Reading the interface between a nanobody and PqqD

The starting design is a 125-residue nanobody directed at bacterial coenzyme PQQ synthesis protein D (PqqD). Each chain is numbered sequentially, without an antibody numbering scheme. All structures, and all verdicts on whether binding rises, falls or holds, come from computation rather than measurement.

Target sequence: MKNKTKTRKLSANYMDIVFIKNADIQWRVKENGIVEVDMVNKGFFNSIAQKFFHRPRVSHIALDKYGTTLWLALDGTATVNDVLEKMKEAFPEEQDKMLNRVVQFLTTLESWKFISR

Starting nanobody: QVQLVESGGGSVQAGGSLRLSCAASGQTSSIYQMGWFRQAPGKEREGVAALLTSGFMTYYADSVKGRFTVSLDNAKNTVYLQMNSLKPEDTALYYCAAGIRRDPITIEPGEYDYWGQGTQVTVSA

Here is the predicted structure of the unmutated complex.
């Protein structure tokens, strides 16, 4: 059990969450060190031929240095607090706003189903 | 209510560079993503680049990847498109767009809510 003192507040409970990358999401580390994630777009066809022979459109999304660091910190065991501490260590001059940024990005990834709790 | 004003268009020879700007005003805190689009004569409007205003992600059309860079200055509410190694096929009217819905990052025009008037980019051989 990661926290035996238990989370009694919403913010403490959130900080203990371990987000897991969705195994269906394909991603890679590019030569320049950034993470690129494949996002399968929902079916939208602009022609009849596309409707009959089309595979779902795949977008290759580049993460920046912050997104890359955060994505790679999600190792299957890291809590939100662990991710936050890694981000603060990697970007020490931006610590004051890092909690909000981490929460915003994790919320975005969760809403897009890139990660789950 | 968001207003978008593009600038920085012009004429340049192939291999040259241009930097487009898009100043956003009004309820800019509602903007979730910003995108650049272009339309050449006789062609459909196509997405060029996009970024989330919260940061972390950018997306580029394959035809411009490695040559164009989108960026945001949150303090100025201004998004930029740095265009390098320009080719004649980059000639188009370039539009800035803003999306206020919390949809996944995209260069699909139908996902954008507000549009600028456009700035012309002409690349001669």
């Amino acid at each position: 059990m990661k926290n035996k003192t238990k989370t009694r507040k919403l913010s403490a409970n959130y900080m203990d969450i371990v987000f897991i990358k969705n195994a269906d999401i394909q991603w890679r580390v590019k030569e320049n060190g950034i993470v690129e994630v494949d996002m399968v777009n929902k079916g939208f066809f602009n022609s009849i031929a596309q409707k009959f022979f089309h595979r779902p459109r795949v977008s290759h999304i580049a993460l920046d240095k912050y997104g890359t660091t955060l994505w790679l910190a999600l190792d299957g065991t890291a809590t939100v607090n662990d991710v936050l501490e890694k981000m603060k260590e990697a970007f020490p001059e931006e610590q004051d706003k890092m909690l909000n940024r981490v929460v915003q990005f994790l919320t975005t990834l969760e809403s897009w189903k890139f990660i789950s709790r | 209510q968001v207003q978008l004003v593009e600038s920085g268009g012009g004429s340049v020879q192939a291999g040259g560079s241009l930097r487009l700007s898009c100043a956003a005003s009004g309820q800019t805190s509602s903007i979730y993503q910003m995108g650049w689009f272009r339309q050449a004569p006789g062609k459909e409007r196509e997405g060029v680049a996009a970024l989330l205003t919260s940061g972390f992600m950018t997306y580029y059309a394959d035809s411009v990847k490695g040559r164009f860079t989108v960026s945001l200055d949150n303090a100025k509410n201004t998004v930029y498109l740095q265009m390098n190694s320009l080719k004649p096929e980059d000639t188009a009217l370039y539009y800035c767009a803003a999306g206020i819905r919390r949809d996944p990052i995209t260069i699909e025009p139908g996902e954008y809510d507000y549009w600028g008037q456009g700035t012309q980019v002409t690349v001669s051989a």

The binder's CDR2 lies along a target strand, where binder Phe56 and Thr58 form backbone hydrogen bonds with target Asp64 and Ala62, and binder Tyr59 hydrogen-bonds to target Ser59. Phe56 also meets the target's helical residues Tyr66, Arg101 and Phe105. Binder Tyr32, Leu52, Met57, Pro104 and Ile105 gather around target Trp112, while binder Glu108 forms a salt bridge with target Arg57.

Each mutant is built on and compared with the template, the best design so far.

What does F56Y do in CDR2?

Result: Computed binding goes down sharply. Phenylalanine lay against target Tyr66, Arg101 and Phe105, but with tyrosine the binder cannot be placed reliably. The added hydroxyl may be hard to accommodate in this largely nonpolar site.

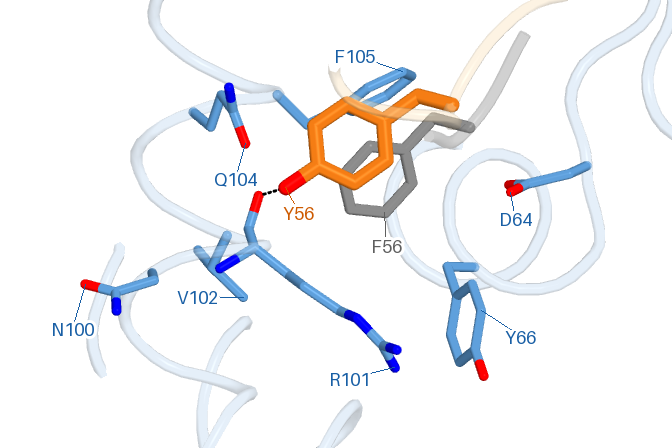
F56Y near target Asp64, Tyr66, Arg101 and Phe105, with the old side chain gray, the new one orange and target residues blue. These views use one predicted model apiece and draw its polar contacts as dashes; some don't hold up in repeat predictions, and the text doesn't count them.

How does S54F+E108R fare?

Result: The predicted effect is positive, and this mutant becomes the template. In CDR2, Ser54 only grazed target Gln104, whereas phenylalanine covers Gln104, Phe105 and Thr108, plausibly burying more helix surface. In CDR3, Arg108 trades the salt bridge for a hydrogen bond to target Asn41. This comparison cannot separate the two replacements.

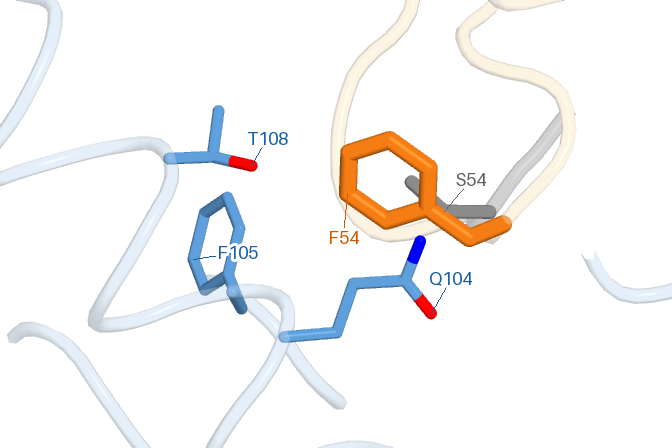
S54F beside target Gln104, Phe105 and Thr108.

What follows from F56W+R101G+D103E?

Result: The combination is computed to be favorable, and all three replacements enter the template. Trp56 keeps the backbone-to-backbone bond with target Asp64 and extends the ring's reach to target Met87, Met98 and Val102, apparently filling a hydrophobic pocket between helices. In CDR3, position 101 stays off the target and 103 still just brushes target Trp112. Tryptophan is the likeliest contributor, though it is not tested alone.

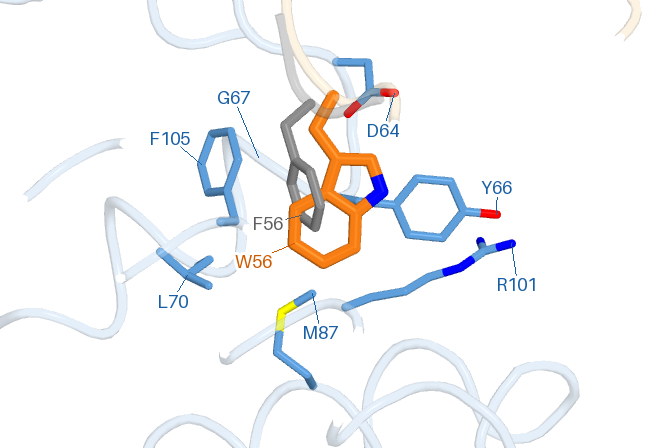
F56W among target Tyr66, Leu70, Met87, Arg101 and Phe105.

What happens with L52F+Y59F, both in CDR2?

Result: The pair is predicted to be very harmful. Phe52 adds target Thr108 to its Trp112 contact, but Phe59, lacking a hydroxyl, loses the hydrogen bond to target Ser59 and also leaves His60. That loss or crowding at 52 could be responsible. A new salt bridge from binder framework Lys65 to target Glu36 does not compensate.

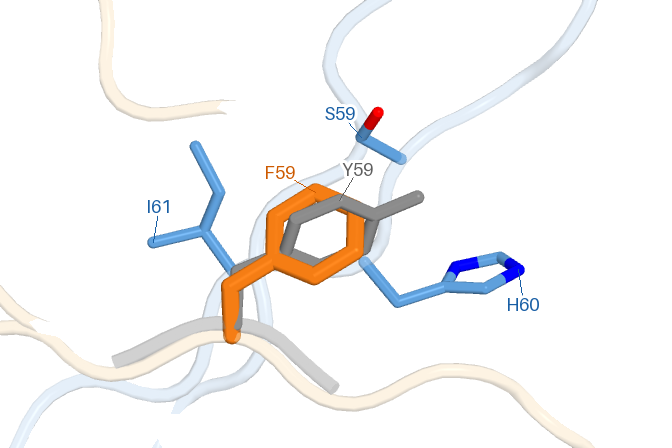
Y59F next to target Ser59, His60 and Ile61.

How does CDR3 respond to E103Y+P104Y?

Result: Computed binding drops steeply. Pro104 nestled against target Met39 and Trp112, while tyrosine there hardly reaches Trp112. Tyr103 finds target Thr107, but the binder repositions, and its Tyr32 and Tyr59 lose their Trp112 contact and Ser59 bond, respectively. Two large rings may not fit this loop.

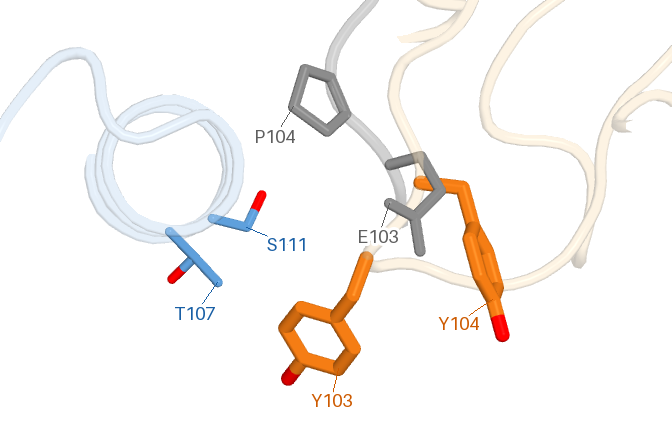
E103Y+P104Y near target Thr107 and Ser111, with the old binder overlaid on the new pose.

What is the effect of M34W+M57D?

Result: It is computed to be strongly unfavorable, and no dependable binding pose emerges. Binder Met57 sat among target Ile61, Leu63, Phe105 and Trp112, a greasy patch where burying a charge should be costly. Met34 in CDR1 did not engage the target, but tryptophan there might disturb the nanobody's own core.

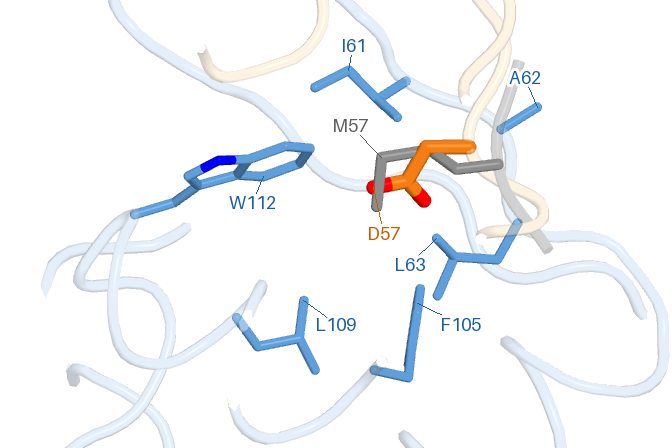
M57D, overlaid on the earlier design's pose, among target Ile61, Leu63, Phe105 and Trp112.

And M34L+L52V?

Result: The predicted effect is strongly negative. Binder position 34 remains away from the target, and Val52 touches target Trp112 as leucine did. Binder Tyr59 loses its bond to target Ser59, while the Lys65 salt bridge appears. The contacts at the replaced positions do not explain the drop.

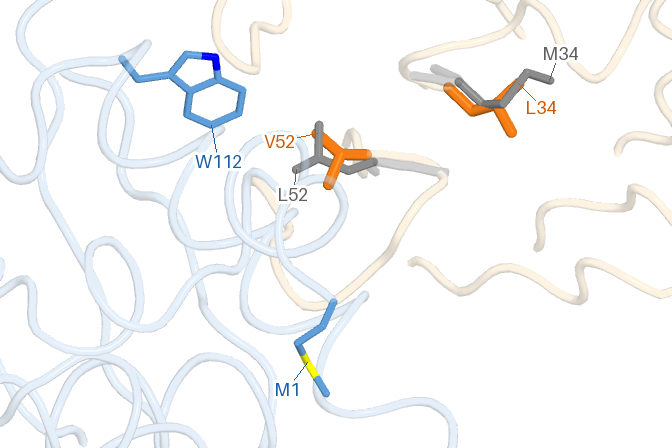
L52V+M34L with target Met1 and Trp112.

What comes of L52E+T58L in CDR2?

Result: The pair is predicted to be harmless but no real gain, so the template stays. Glu52 still rests against target Trp112, perhaps through its methylene groups. Leu58 retains the bond to target Ala62, which uses only backbone atoms. Binder Phe54 exchanges target Thr108 for Arg101.

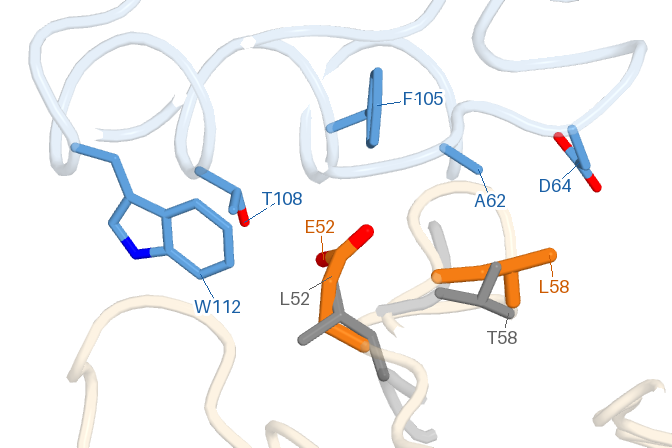
T58L+L52E near target Ala62, Asp64 and Trp112.

How does T28N+Y32T+R108K compare?

Result: Computed binding goes down. In CDR1, Tyr32 leaned on target Trp112, and threonine seems too short to do so. Binder position 28 makes no lasting contact either way, and Lys108 gives up what is by now only a faint touch on target Asn41. The missing ring is the most plausible cause.

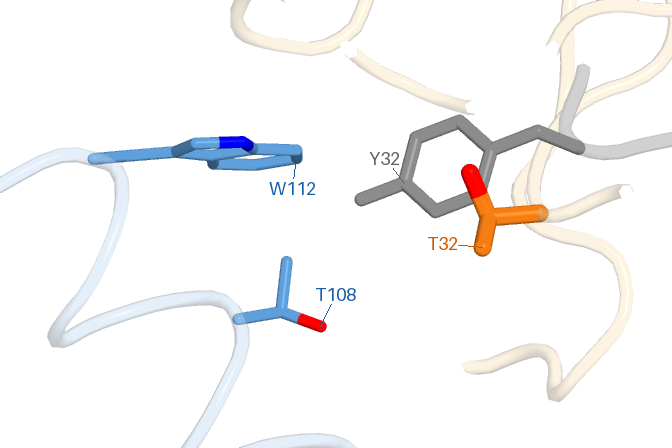
Y32T near target Thr108 and Trp112.

What does S29P+F54Y+T58S bring?

Result: This set is computed to be unfavorable. Binder Tyr54 keeps target Gln104 but loses Thr108, so its hydroxyl may shift the ring on the helix. Binder Ser58 preserves the backbone bond, and position 29 remains clear of the target, although proline could reshape CDR1.

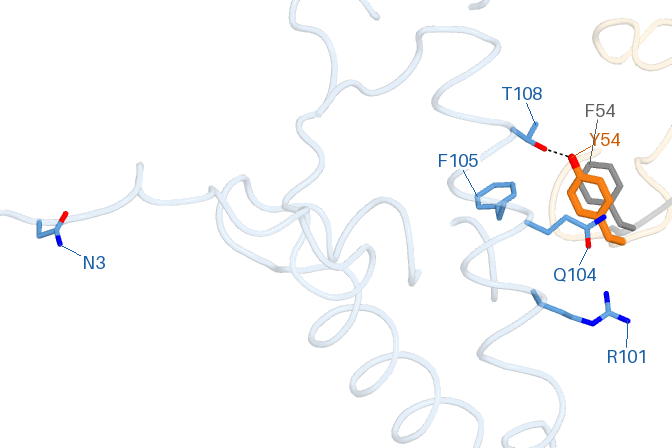
F54Y beside target Gln104, Phe105 and Thr108.

What about G55W+W56Y+Y59I, all in CDR2?

Result: Computed binding falls a long way. Unlike glycine, Trp55 lies firmly against target Arg101 and Phe105, but Tyr56 abandons the pocket and retains only target Asp64. Ile59 cannot hydrogen-bond through its side chain to target Ser59, and binder Tyr32 and Phe54 also lose contacts. A large ring at 55 does not appear to make up for these losses.

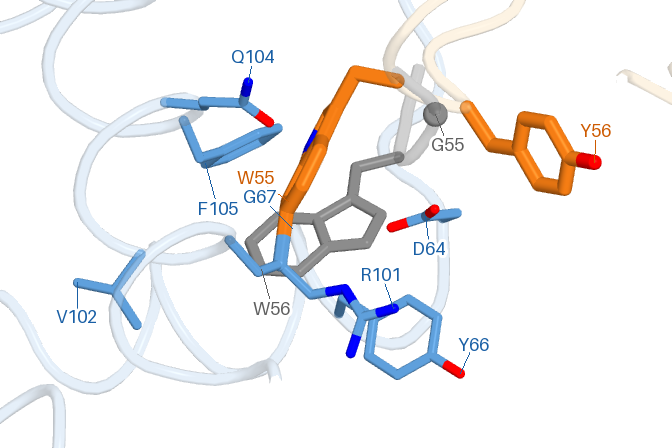
W56Y+G55W near target Asp64, Tyr66, Arg101 and Phe105.

What does P104V do on its own?

Result: It is predicted to be highly harmful. Valine meets the same target residues, Met39 and Trp112, so the contacts offer no explanation. Proline's ring may hold CDR3 in a shape that valine cannot maintain.

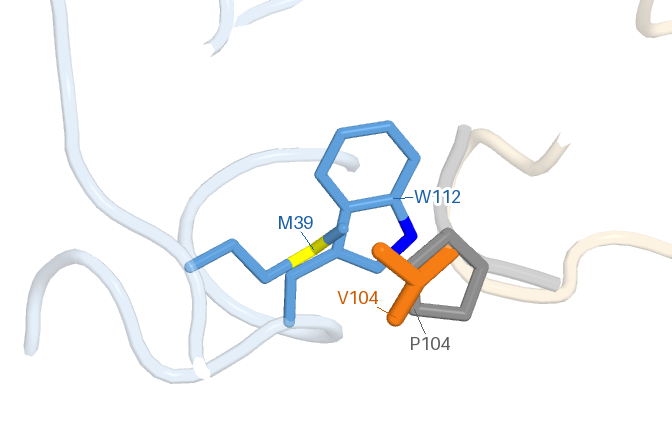
P104V beside target Met39 and Trp112.

How does F54S, a return to the starting residue, fare?

Result: The predicted effect is negative and large. Serine loses target Thr108 and only skims Gln104, while binder Trp56 slips away from target Met98 and Val102. This single replacement isolates the value of Phe54 in the template, and suggests that it also helps seat the tryptophan.

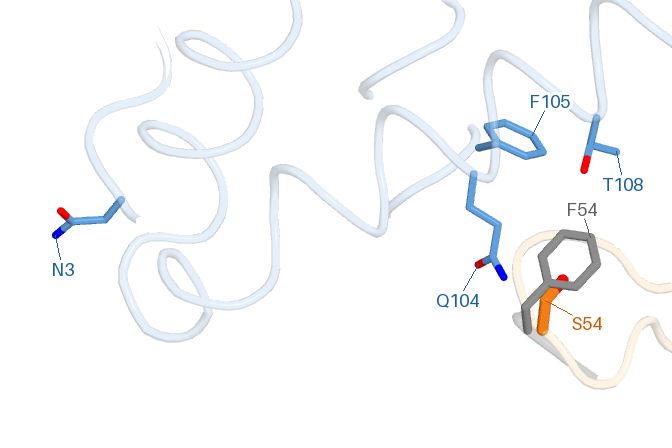
F54S near target Gln104, Phe105 and Thr108.

What happens with S29D+G55Q+I105V?

Result: The trio is computed to be very unfavorable. In CDR3, Ile105 fitted against target Ile61 and Trp112, but the shorter valine only grazes Met39 and Trp112. Binder Asp29 and Gln55 make marginal contacts with the target's N-terminus and Asp64, respectively. Looser hydrophobic packing is a likely cause, though losing the flexible glycine may also matter.

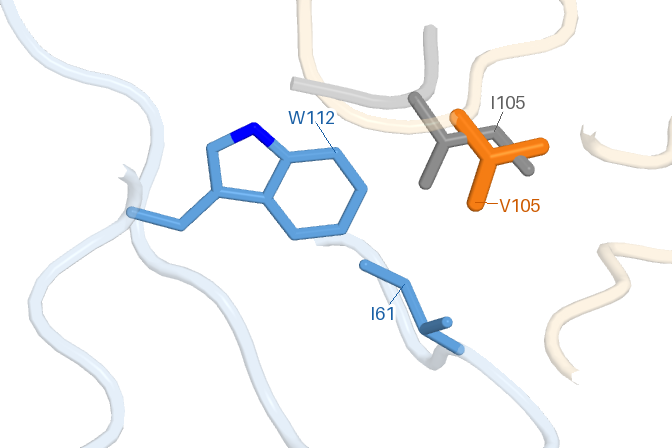
I105V near target Ile61 and Trp112.

What is the outcome of T28Y+W56I?

Result: Computed binding goes far down. Binder Ile56 still hydrogen-bonds to target Asp64, but of the pocket residues it reaches only Phe105. The binder moves, and its Met57 exchanges target Phe105 for Phe114. Since position 28 stays out of contact, the emptied pocket is the probable reason.

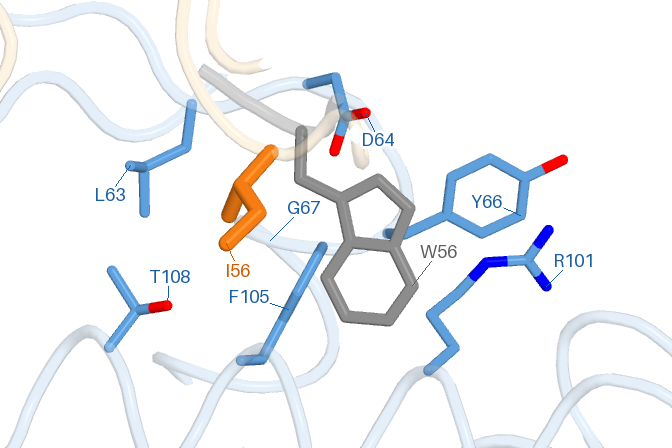
W56I near target Asp64, Tyr66, Arg101 and Phe105.

What does Y59Q do in CDR2?

Result: It is predicted to be helpful and is carried forward. Glutamine gives up the ring's contacts with target Ser59 and His60 but keeps the hydrogen bond to Ser59, which phenylalanine and isoleucine lacked. A polar partner seems to matter more here than a ring, although the contacts do not show why glutamine beats tyrosine.

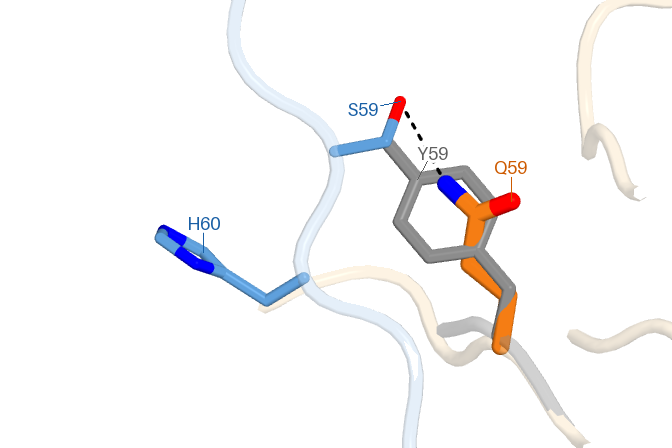
Y59Q beside target Ser59 and His60.

The best design overall carries S54F+F56W+Y59Q+R101G+D103E+E108R, and its predicted binding is far better than that of the start. Its interface is modelled with confidence and includes the salt bridge from binder Lys65 to target Glu36.

Final nanobody: QVQLVESGGGSVQAGGSLRLSCAASGQTSSIYQMGWFRQAPGKEREGVAALLTFGWMTQYADSVKGRFTVSLDNAKNTVYLQMNSLKPEDTALYYCAAGIGREPITIRPGEYDYWGQGTQVTVSA

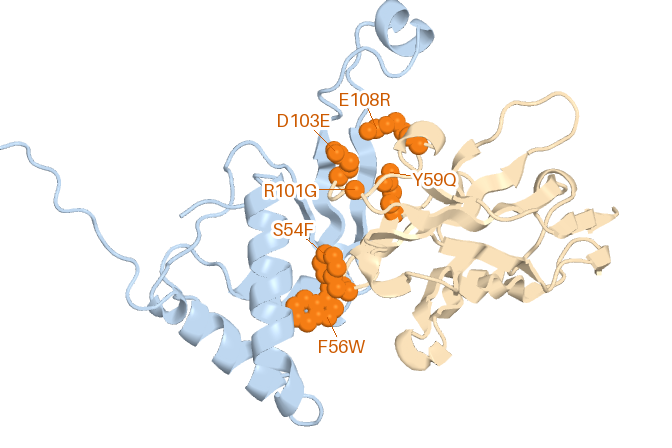
The final complex, with the target pale blue, the binder pale orange and side chains that differ from the start as orange spheres.

For this target, the predictions favor a binder whose CDR2 backbone pairs with target Ala62 and Asp64 while its side chains cover the neighboring helices. That means tryptophan at binder position 56 for the pocket, phenylalanine at 54 against target Gln104 and Thr108, hydrophobic methionine at 57, and a hydrogen-bonding side chain at 59, preferably glutamine. Around target Trp112, they favor keeping binder Pro104 and, on less direct evidence, Tyr32 and Ile105. Binder position 58 looks more permissive, and 52 accepts glutamate, at least alongside Leu58.

The predictions argue against tyrosine at binder position 56, serine at 54 and valine at 104. Mutants with several replacements also caution against a charge at 57, a purely nonpolar residue at 59, and smaller side chains at 32, 56 or 105.